# Reshaping a minibinder against a corrinoid adenosyltransferase

Our target is a corrinoid adenosyltransferase from Candidatus Berkelbacteria, possibly a single domain of it: MPIYTKKGDRGETGLPGGRRFVKTEVVFECLGALDQVNATIGLAVSTINKKTERELISFLVQLQSDLLSIGSLIAADKPSDNSPILAALGRKVTRMEIQIDDWDSKLPELKNFILPGGSQSASIMHLARVSTRQAERTFHRLPIKTHLEPVAVFLNRLSDFFFQCARYLNLRSRIADSIWRISDNLS

We start from this 66-residue minibinder: MTEAERRYRRLRRRRQRITRRLMTQLPEIMEALGLSAEERLIVRRAAQEIMREFARMDEEERRALQ

Co-folded model of the target and the binder:
């Protein structure tokens, strides 16, 4: 039985020389993006002071476990009773919001764009933020996943959490966030 | 906490969320739209003006709570 790439399969969605992406390919892209977020959190944890930031590190490790749970939800062929996992994600969103609000009360208000960076741990947290943005984009490319809306909310909040976490880590390291200065040379 | 204090906290949280989105997502949006370097700078200046106005509103509302 011949198993060849079919010449007539190309460009069904307008892709040059190719077929439409199959459901499993977009799923693997999303799982890969989630894995990158998870690995980046692990790297950040390795650079955070374990004596002074024990609660933050514990929470970050919990977020790593949550990302694995999300991967399992996405890999599932059929919707099943995911209510306990989705409810746990909802509670985690609430916990992130509380932490973001607490950091907001301690951090200076943003009046300018800031450059991502500063301390090593803050810089890695900005990488986690960017990776989370990519994971969110790939998640939205999946076929209709209305029962997984709590995952979209979680990923969206997670990028906000990492942004503020980076600012917090710079504050703890006594490193000011770098302000991006807008050039007037364009006139 | 009073109703006025709850309203203030809710509005501040919303404004800070918008500020964070401007900070982190606007560059990606401008790239997707294919804006020129000059156009991106104009948009960034407008976004910075919005951030500064939100900070002013937060400060004024905080002072009004005395």
């Amino acid at each position: 039985m011949p198993i060849y790439t079919k010449k007539g399969d190309r460009g069904e969605t307008g892709l040059p020389g190719g077929r439409r992406f199959v459901k499993t390919e977009v799923v693997f892209e999303c799982l890969g993006a989630l894995d990158q977020v998870n690995a980046t959190i692990g790297l950040a944890v390795s650079t955070i002071n374990k004596k002074t930031e024990r609660e933050l590190i514990s929470f970050l490790v919990q977020l790593q476990s949550d990302l694995l749970s999300i991967g399992s939800l996405i890999a599932a062929d059929k919707p099943s009773d995911n209510s306990p996992i989705l409810a746990a994600l909802g509670r985690k969103v609430t916990r992130m919001e509380i932490q973001i609000d607490d950091w907001d009360s301690k951090l200076p208000e943003l009046k300018n764009f800031i450059l991502p960076g500063g301390s090593q741990s803050a810089s890695i947290m900005h990488l986690a933020r960017v990776s989370t943005r990519q994971a969110e984009r790939t998640f939205h490319r999946l076929p209709i996943k209305t029962h997984l809306e709590p995952v979209a909310v979680f990923l969206n909040r997670l990028s906000d959490f990492f942004f503020q976490c980076a600012r917090y880590l710079n504050l703890r390291s006594r490193i000011a966030d770098s302000i991006w200065r807008i050039s007037d040379n364009l006139s | 906490m009073t109703e006025a204090e709850r309203r203030y906290r809710r509005l501040r949280r919303r404004r800070q969320r918008i500020t964070r989105r401007l900070m982190t997502q606007l560059p990606e949006i401008m790239e997707a739209l294919g804006l020129s370097a000059e156009e991106r700078l104009i948009v960034r200046r407008a976004a910075q003006e919005i951030m500064r106005e939100f900070a002013r509103m937060d400060e004024e509302e905080r002072r009004a709570l005395q």

Let's look at the site. Target helices present acidic D101, D104 and D160, basic R133 and R137, and aromatic F163. Loops add the stretch from E109 to F113, plus W180 and I182. The binder meets this surface with two helices, the first mainly against the target's helices and the second against its loops. Residues numbered 100 or above always belong to the target, and lower numbers to the binder.

Every structure and outcome here is a model's prediction, plausible but untested by experiment.

## Q to R at position 48

We begin on the second helix, where Q48 hydrogen-bonds to target N112 and rests against I182. With arginine there, the variant ranks far lower than the starting design. The model cannot place it reliably, perhaps because a longer, charged side chain does not fit between these loops.

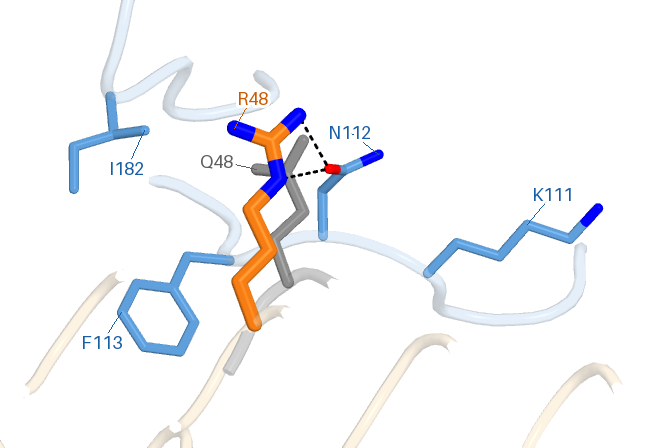
Q to R at position 48 near target N112 and I182, with the old side chain gray, the new one orange and target residues blue. The close-ups each come from a single predicted structure, whose polar contacts are dashed; the description keeps to bonds found in a majority of the models.

## R to K at position 20

On the first helix, R20 forms a salt bridge with target D104 and lies against F163 and Q164. Lysine sends computed binding sharply down, leaving no trustworthy pose. The charge is unchanged, so arginine's reach and flat guanidinium group probably matter.

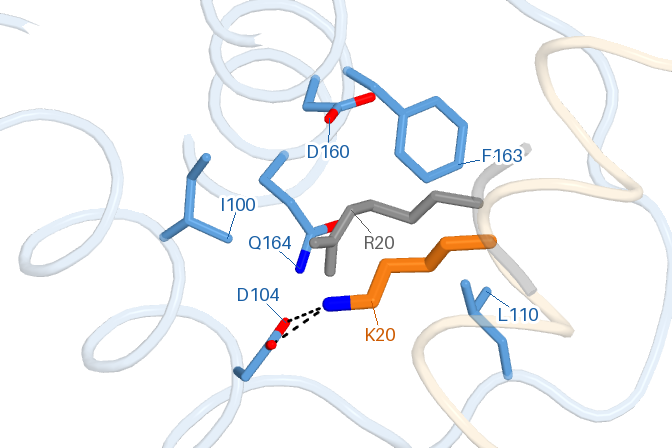
R to K at position 20, near target D104, F163 and Q164.

## L to I at position 41

L41, on the second helix, touches target L186. Swap in isoleucine and predicted affinity hardly moves. The same contact forms, suggesting that either hydrophobic shape serves. We keep the starting design.

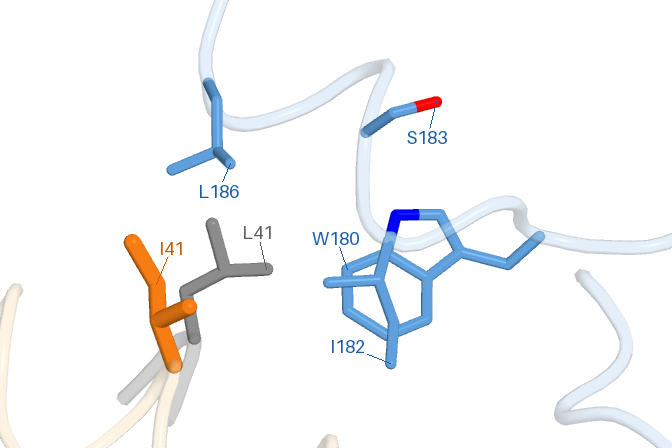
L to I at position 41, near target W180 and L186.

## R to Y at position 44

One turn along, R44 lies against target F113 and W180. The tyrosine variant ranks higher and becomes the running best. Y44 has the same partners, and its ring plausibly suits these aromatic neighbours better than a flexible, charged chain.

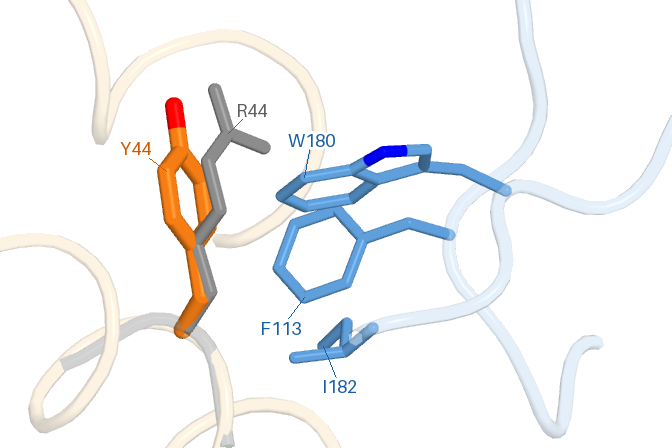
R to Y at position 44, near target F113 and W180.

## Q to N at position 25, R to Q at 52, D to N at 58

Q25 leans on target R133, R52 hydrogen-bonds to N112 and the K111 backbone, and D58 sits near the like-charged E109. Together, the swaps leave computed binding about level. N25 and N58 hydrogen-bond to R133 and E109 respectively, while Q52 loses the bond to N112. Gains and losses may cancel, and none of these swaps is kept.

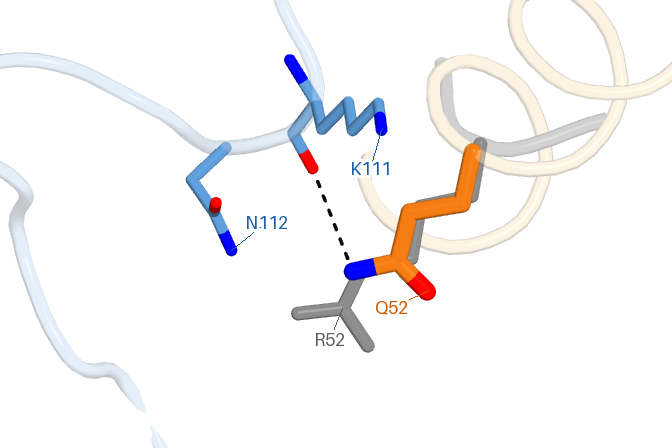
R to Q at position 52, near target K111 and N112.

## L to F at position 22, M to S at 23, E to D at 28

Back on the first helix, L22 only grazes target F113, M23 spreads over L110, F113 and F163, and E28 pairs with R133 and R137. Predicted affinity rises, and all three swaps enter the running best.

F22 now rests on F113, S23 touches only F163, and D28 keeps its salt bridges while nestling against R137. A smaller residue at 23 may let the helix settle as the new ring takes over at F113, but we cannot credit any swap alone.

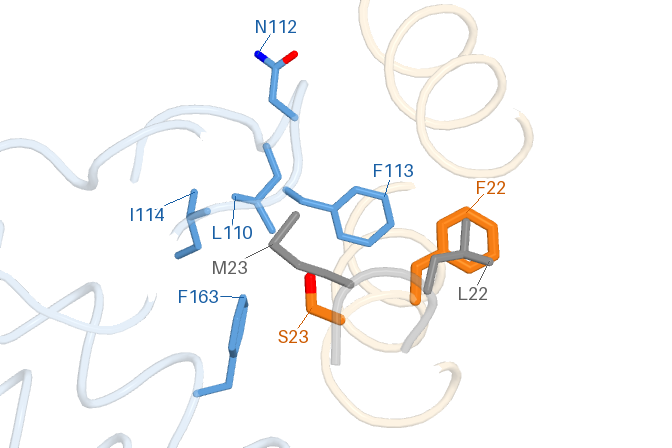
M to S at position 23 and L to F at 22, near target L110, F113 and F163.

## T to E at position 24, Q to H at 25, E to F at 38

T24 hydrogen-bonds to target D160 and, through backbone, to R133. Q25 bonds to R133 and N156, while E38 has no lasting partner. This variant ranks far lower, and its placement is uncertain. Glutamate beside the acidic D160 is a natural suspect, though the other swaps could contribute.

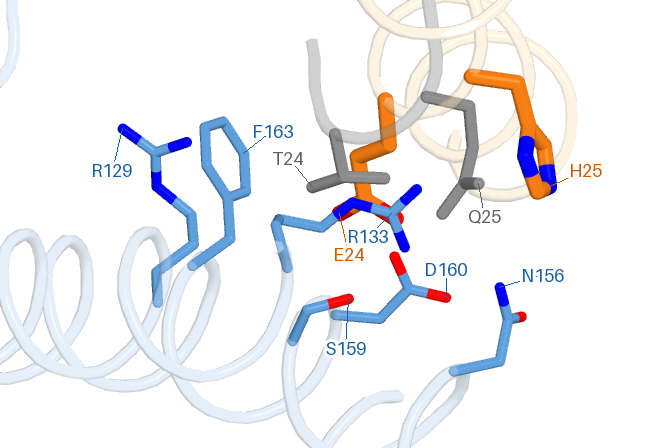
T to E at position 24 and Q to H at 25, laid onto the earlier design's pose near target R133, N156 and D160.

## R to N at position 12, R to L at 13, R to E at 52

R12 pairs with target E109 and bonds to the D104 backbone, R13 pairs with D101, and R52 bonds to N112. Computed binding goes down steeply. N12 hardly reaches E109, L13 rests on D104, and E52 finds a salt bridge with R181. Stripping so much positive charge from beside an acidic patch may be the cost.

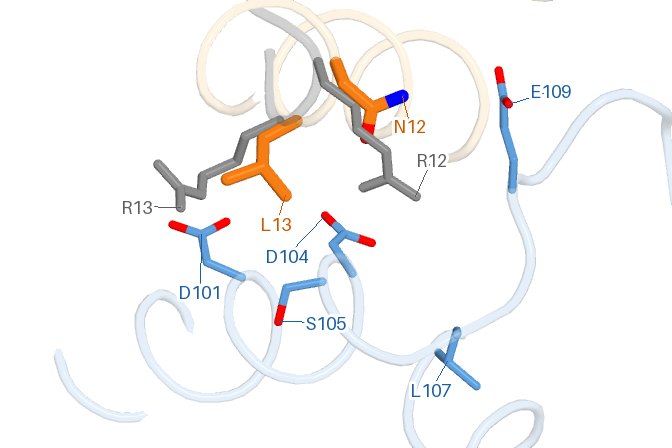
R to L at position 13 and R to N at 12, near target D101, D104 and E109.

## R to L at position 52

Now R52, the partner of target N112, changes alone. With leucine, the ranking is essentially unchanged. L52 just brushes K111, and binder Q48 picks up a bond to that residue's backbone. The arginine seems dispensable here, though the running best retains it.

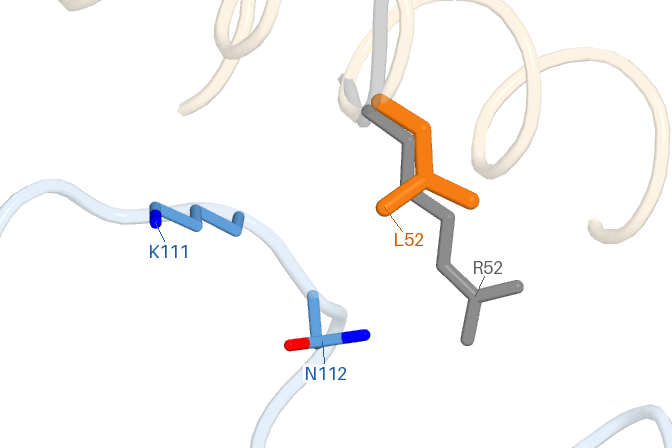
R to L at position 52, near target K111 and N112.

## S to A at position 23

S23 sits against target F163. Replace it with alanine and predicted affinity falls. A23 still touches F163, but neighbouring T24 and Q25 lose their hydrogen bonds to R133. Serine may help position this stretch, so smallness alone seems insufficient.

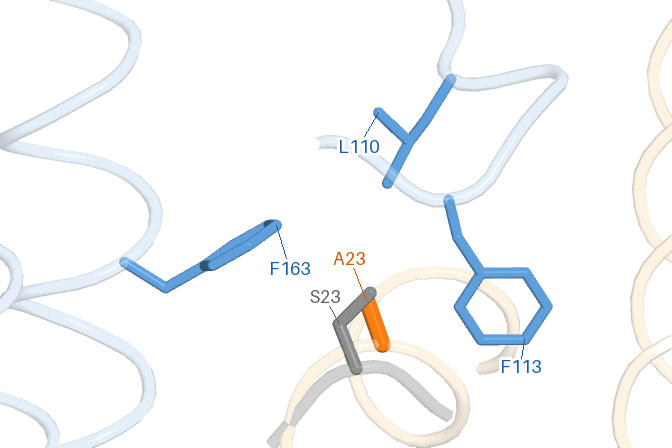
S to A at position 23, near target F113 and F163.

## M to R at position 51

M51, on the second helix, lies along the target loop from L110 to F113. Arginine ranks far lower, with no dependable pose. Forcing a charge into this snug, partly hydrophobic spot beside K111 is probably costly.

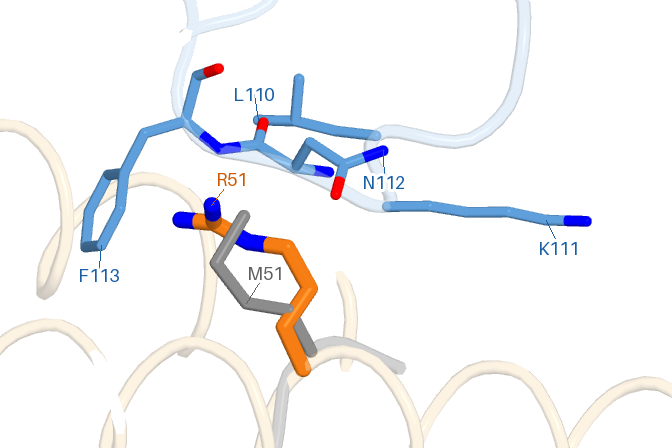
M to R at position 51, against target L110, K111, N112 and F113.

## R to L at position 12

Here R12, which holds target E109 and the D104 backbone, changes by itself. Computed binding stays about where it was. L12 gives up those polar links but still lies against E109, which may be enough. The running best stands.

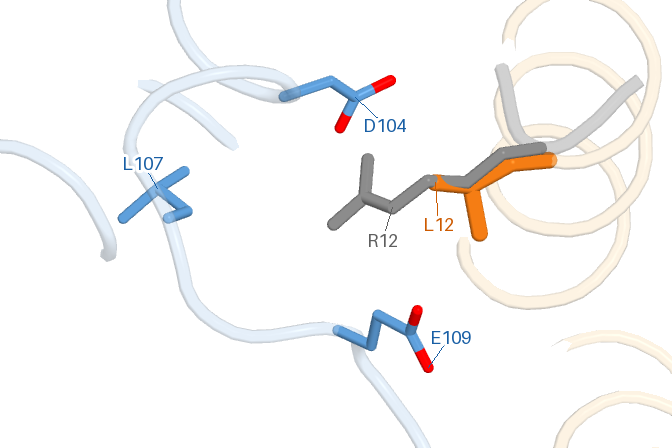
R to L at position 12, near target D104 and E109.

## S to G at position 23, L to V at 26, R to I at 52

S23 touches target F163, L26 has no regular partner, and R52 bonds to N112. Predicted affinity falls a long way. G23 and I52 only skim the target, V26 stays out of contact, and the bonds from T24 to D160 and Q25 to R133 disappear. Glycine may loosen the helix, although this variant doesn't isolate it.

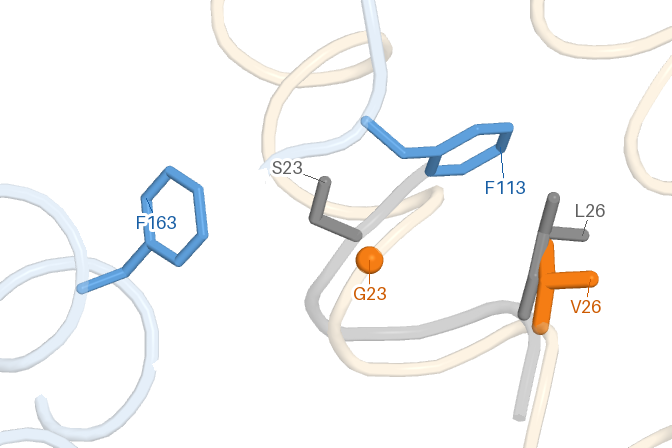
S to G at position 23 and L to V at 26, near target F113 and F163.

## Q to M at position 16

Q16, on the first helix, touches target E109 and L110 and bonds to the L110 backbone. Methionine ranks higher, giving us a new running best. M16 lies against D104, while R12 and R52 gain bonds to the backbones of L107 and K111. Salt bridges to D101 are lost, so the benefit may come from a better overall fit against the loop.

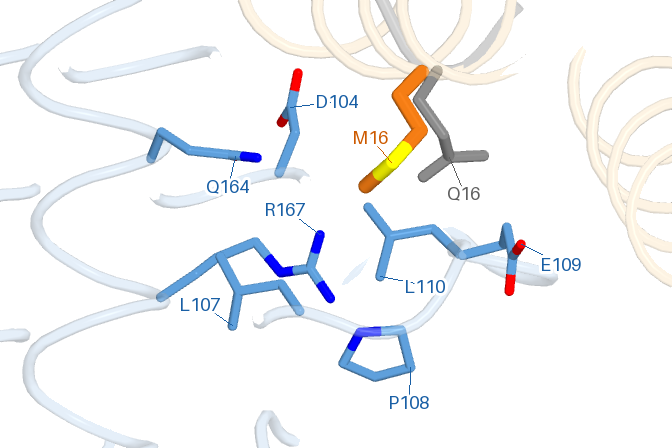
Q to M at position 16, near target D104, E109 and L110.

## M to Q at position 16, R to F at 21, R to Q at 52

M16 rests on target D104, R21 pairs with D160 and bonds to N156, and R52 grips K111 and N112. Down goes computed binding, by a wide margin. Q16 still touches D104 and Q52 loses the K111 backbone bond, while F21 finds no stable partner. Losing R21's polar links probably compounds the cost of giving up methionine.

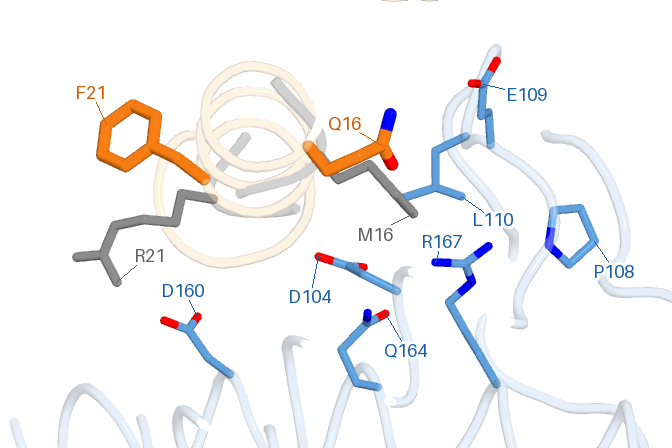
M to Q at position 16 and R to F at 21, near target D104 and D160.

## Y to F at position 44

Y44 sits against target F113 and W180, and phenylalanine removes only its hydroxyl. The variant ranks far lower. F44 keeps the same partners, yet R21 and Q25, over on the first helix, lose their hydrogen bonds to the target. The hydroxyl appears important, but the local contacts don't tell us why.

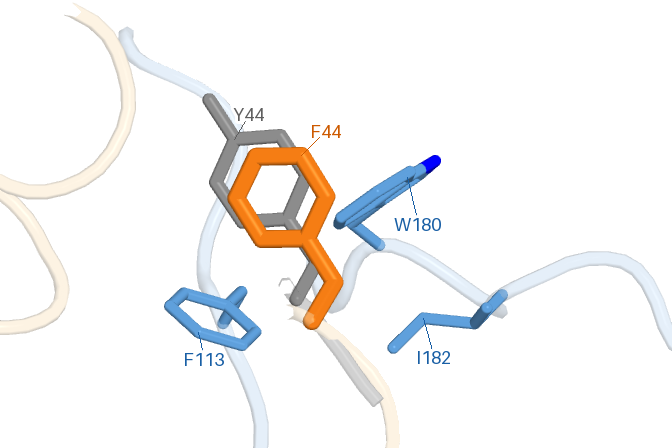
Y to F at position 44, near target F113 and W180.

## The resulting design

The best design overall carries M16, F22, S23, D28 and Y44. It ranks far higher than the start, and the model is confident in its interface.

Here is its sequence: MTEAERRYRRLRRRRMRITRRFSTQLPDIMEALGLSAEERLIVYRAAQEIMREFARMDEEERRALQ

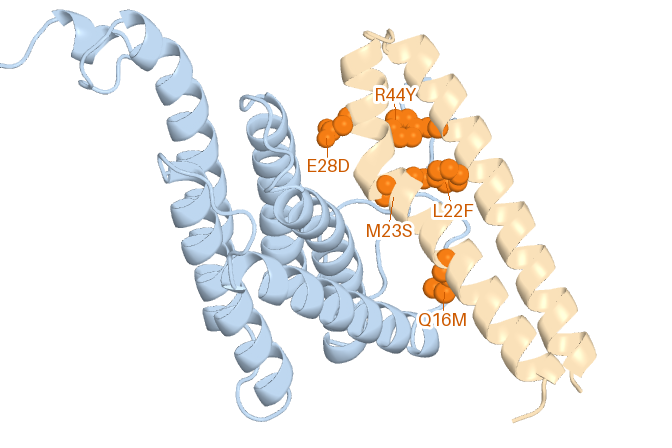
The final complex, with the target pale blue, the binder pale orange and side chains that differ from the start as orange spheres.

## What this target wants

On the first helix, the predictions favor arginine at 20 against target D104 and F163, methionine at 16, and serine at 23. The best design also uses R21, T24, Q25 and D28 as polar partners for target D160, N156, R133 and R137, although none was tested alone.

Around target F113 and W180, they favor tyrosine specifically at 44, with support from F22, which arrived as part of a group. Along the target loop, keep Q48 and M51. Positions 12, 41 and 52 each tolerate a hydrophobic swap.

The predictions argue against arginine at 48 or 51, lysine at 20, alanine at 23, phenylalanine at 44, and removing several arginines at once. Against this target, even a conservative swap can cost a great deal of predicted affinity.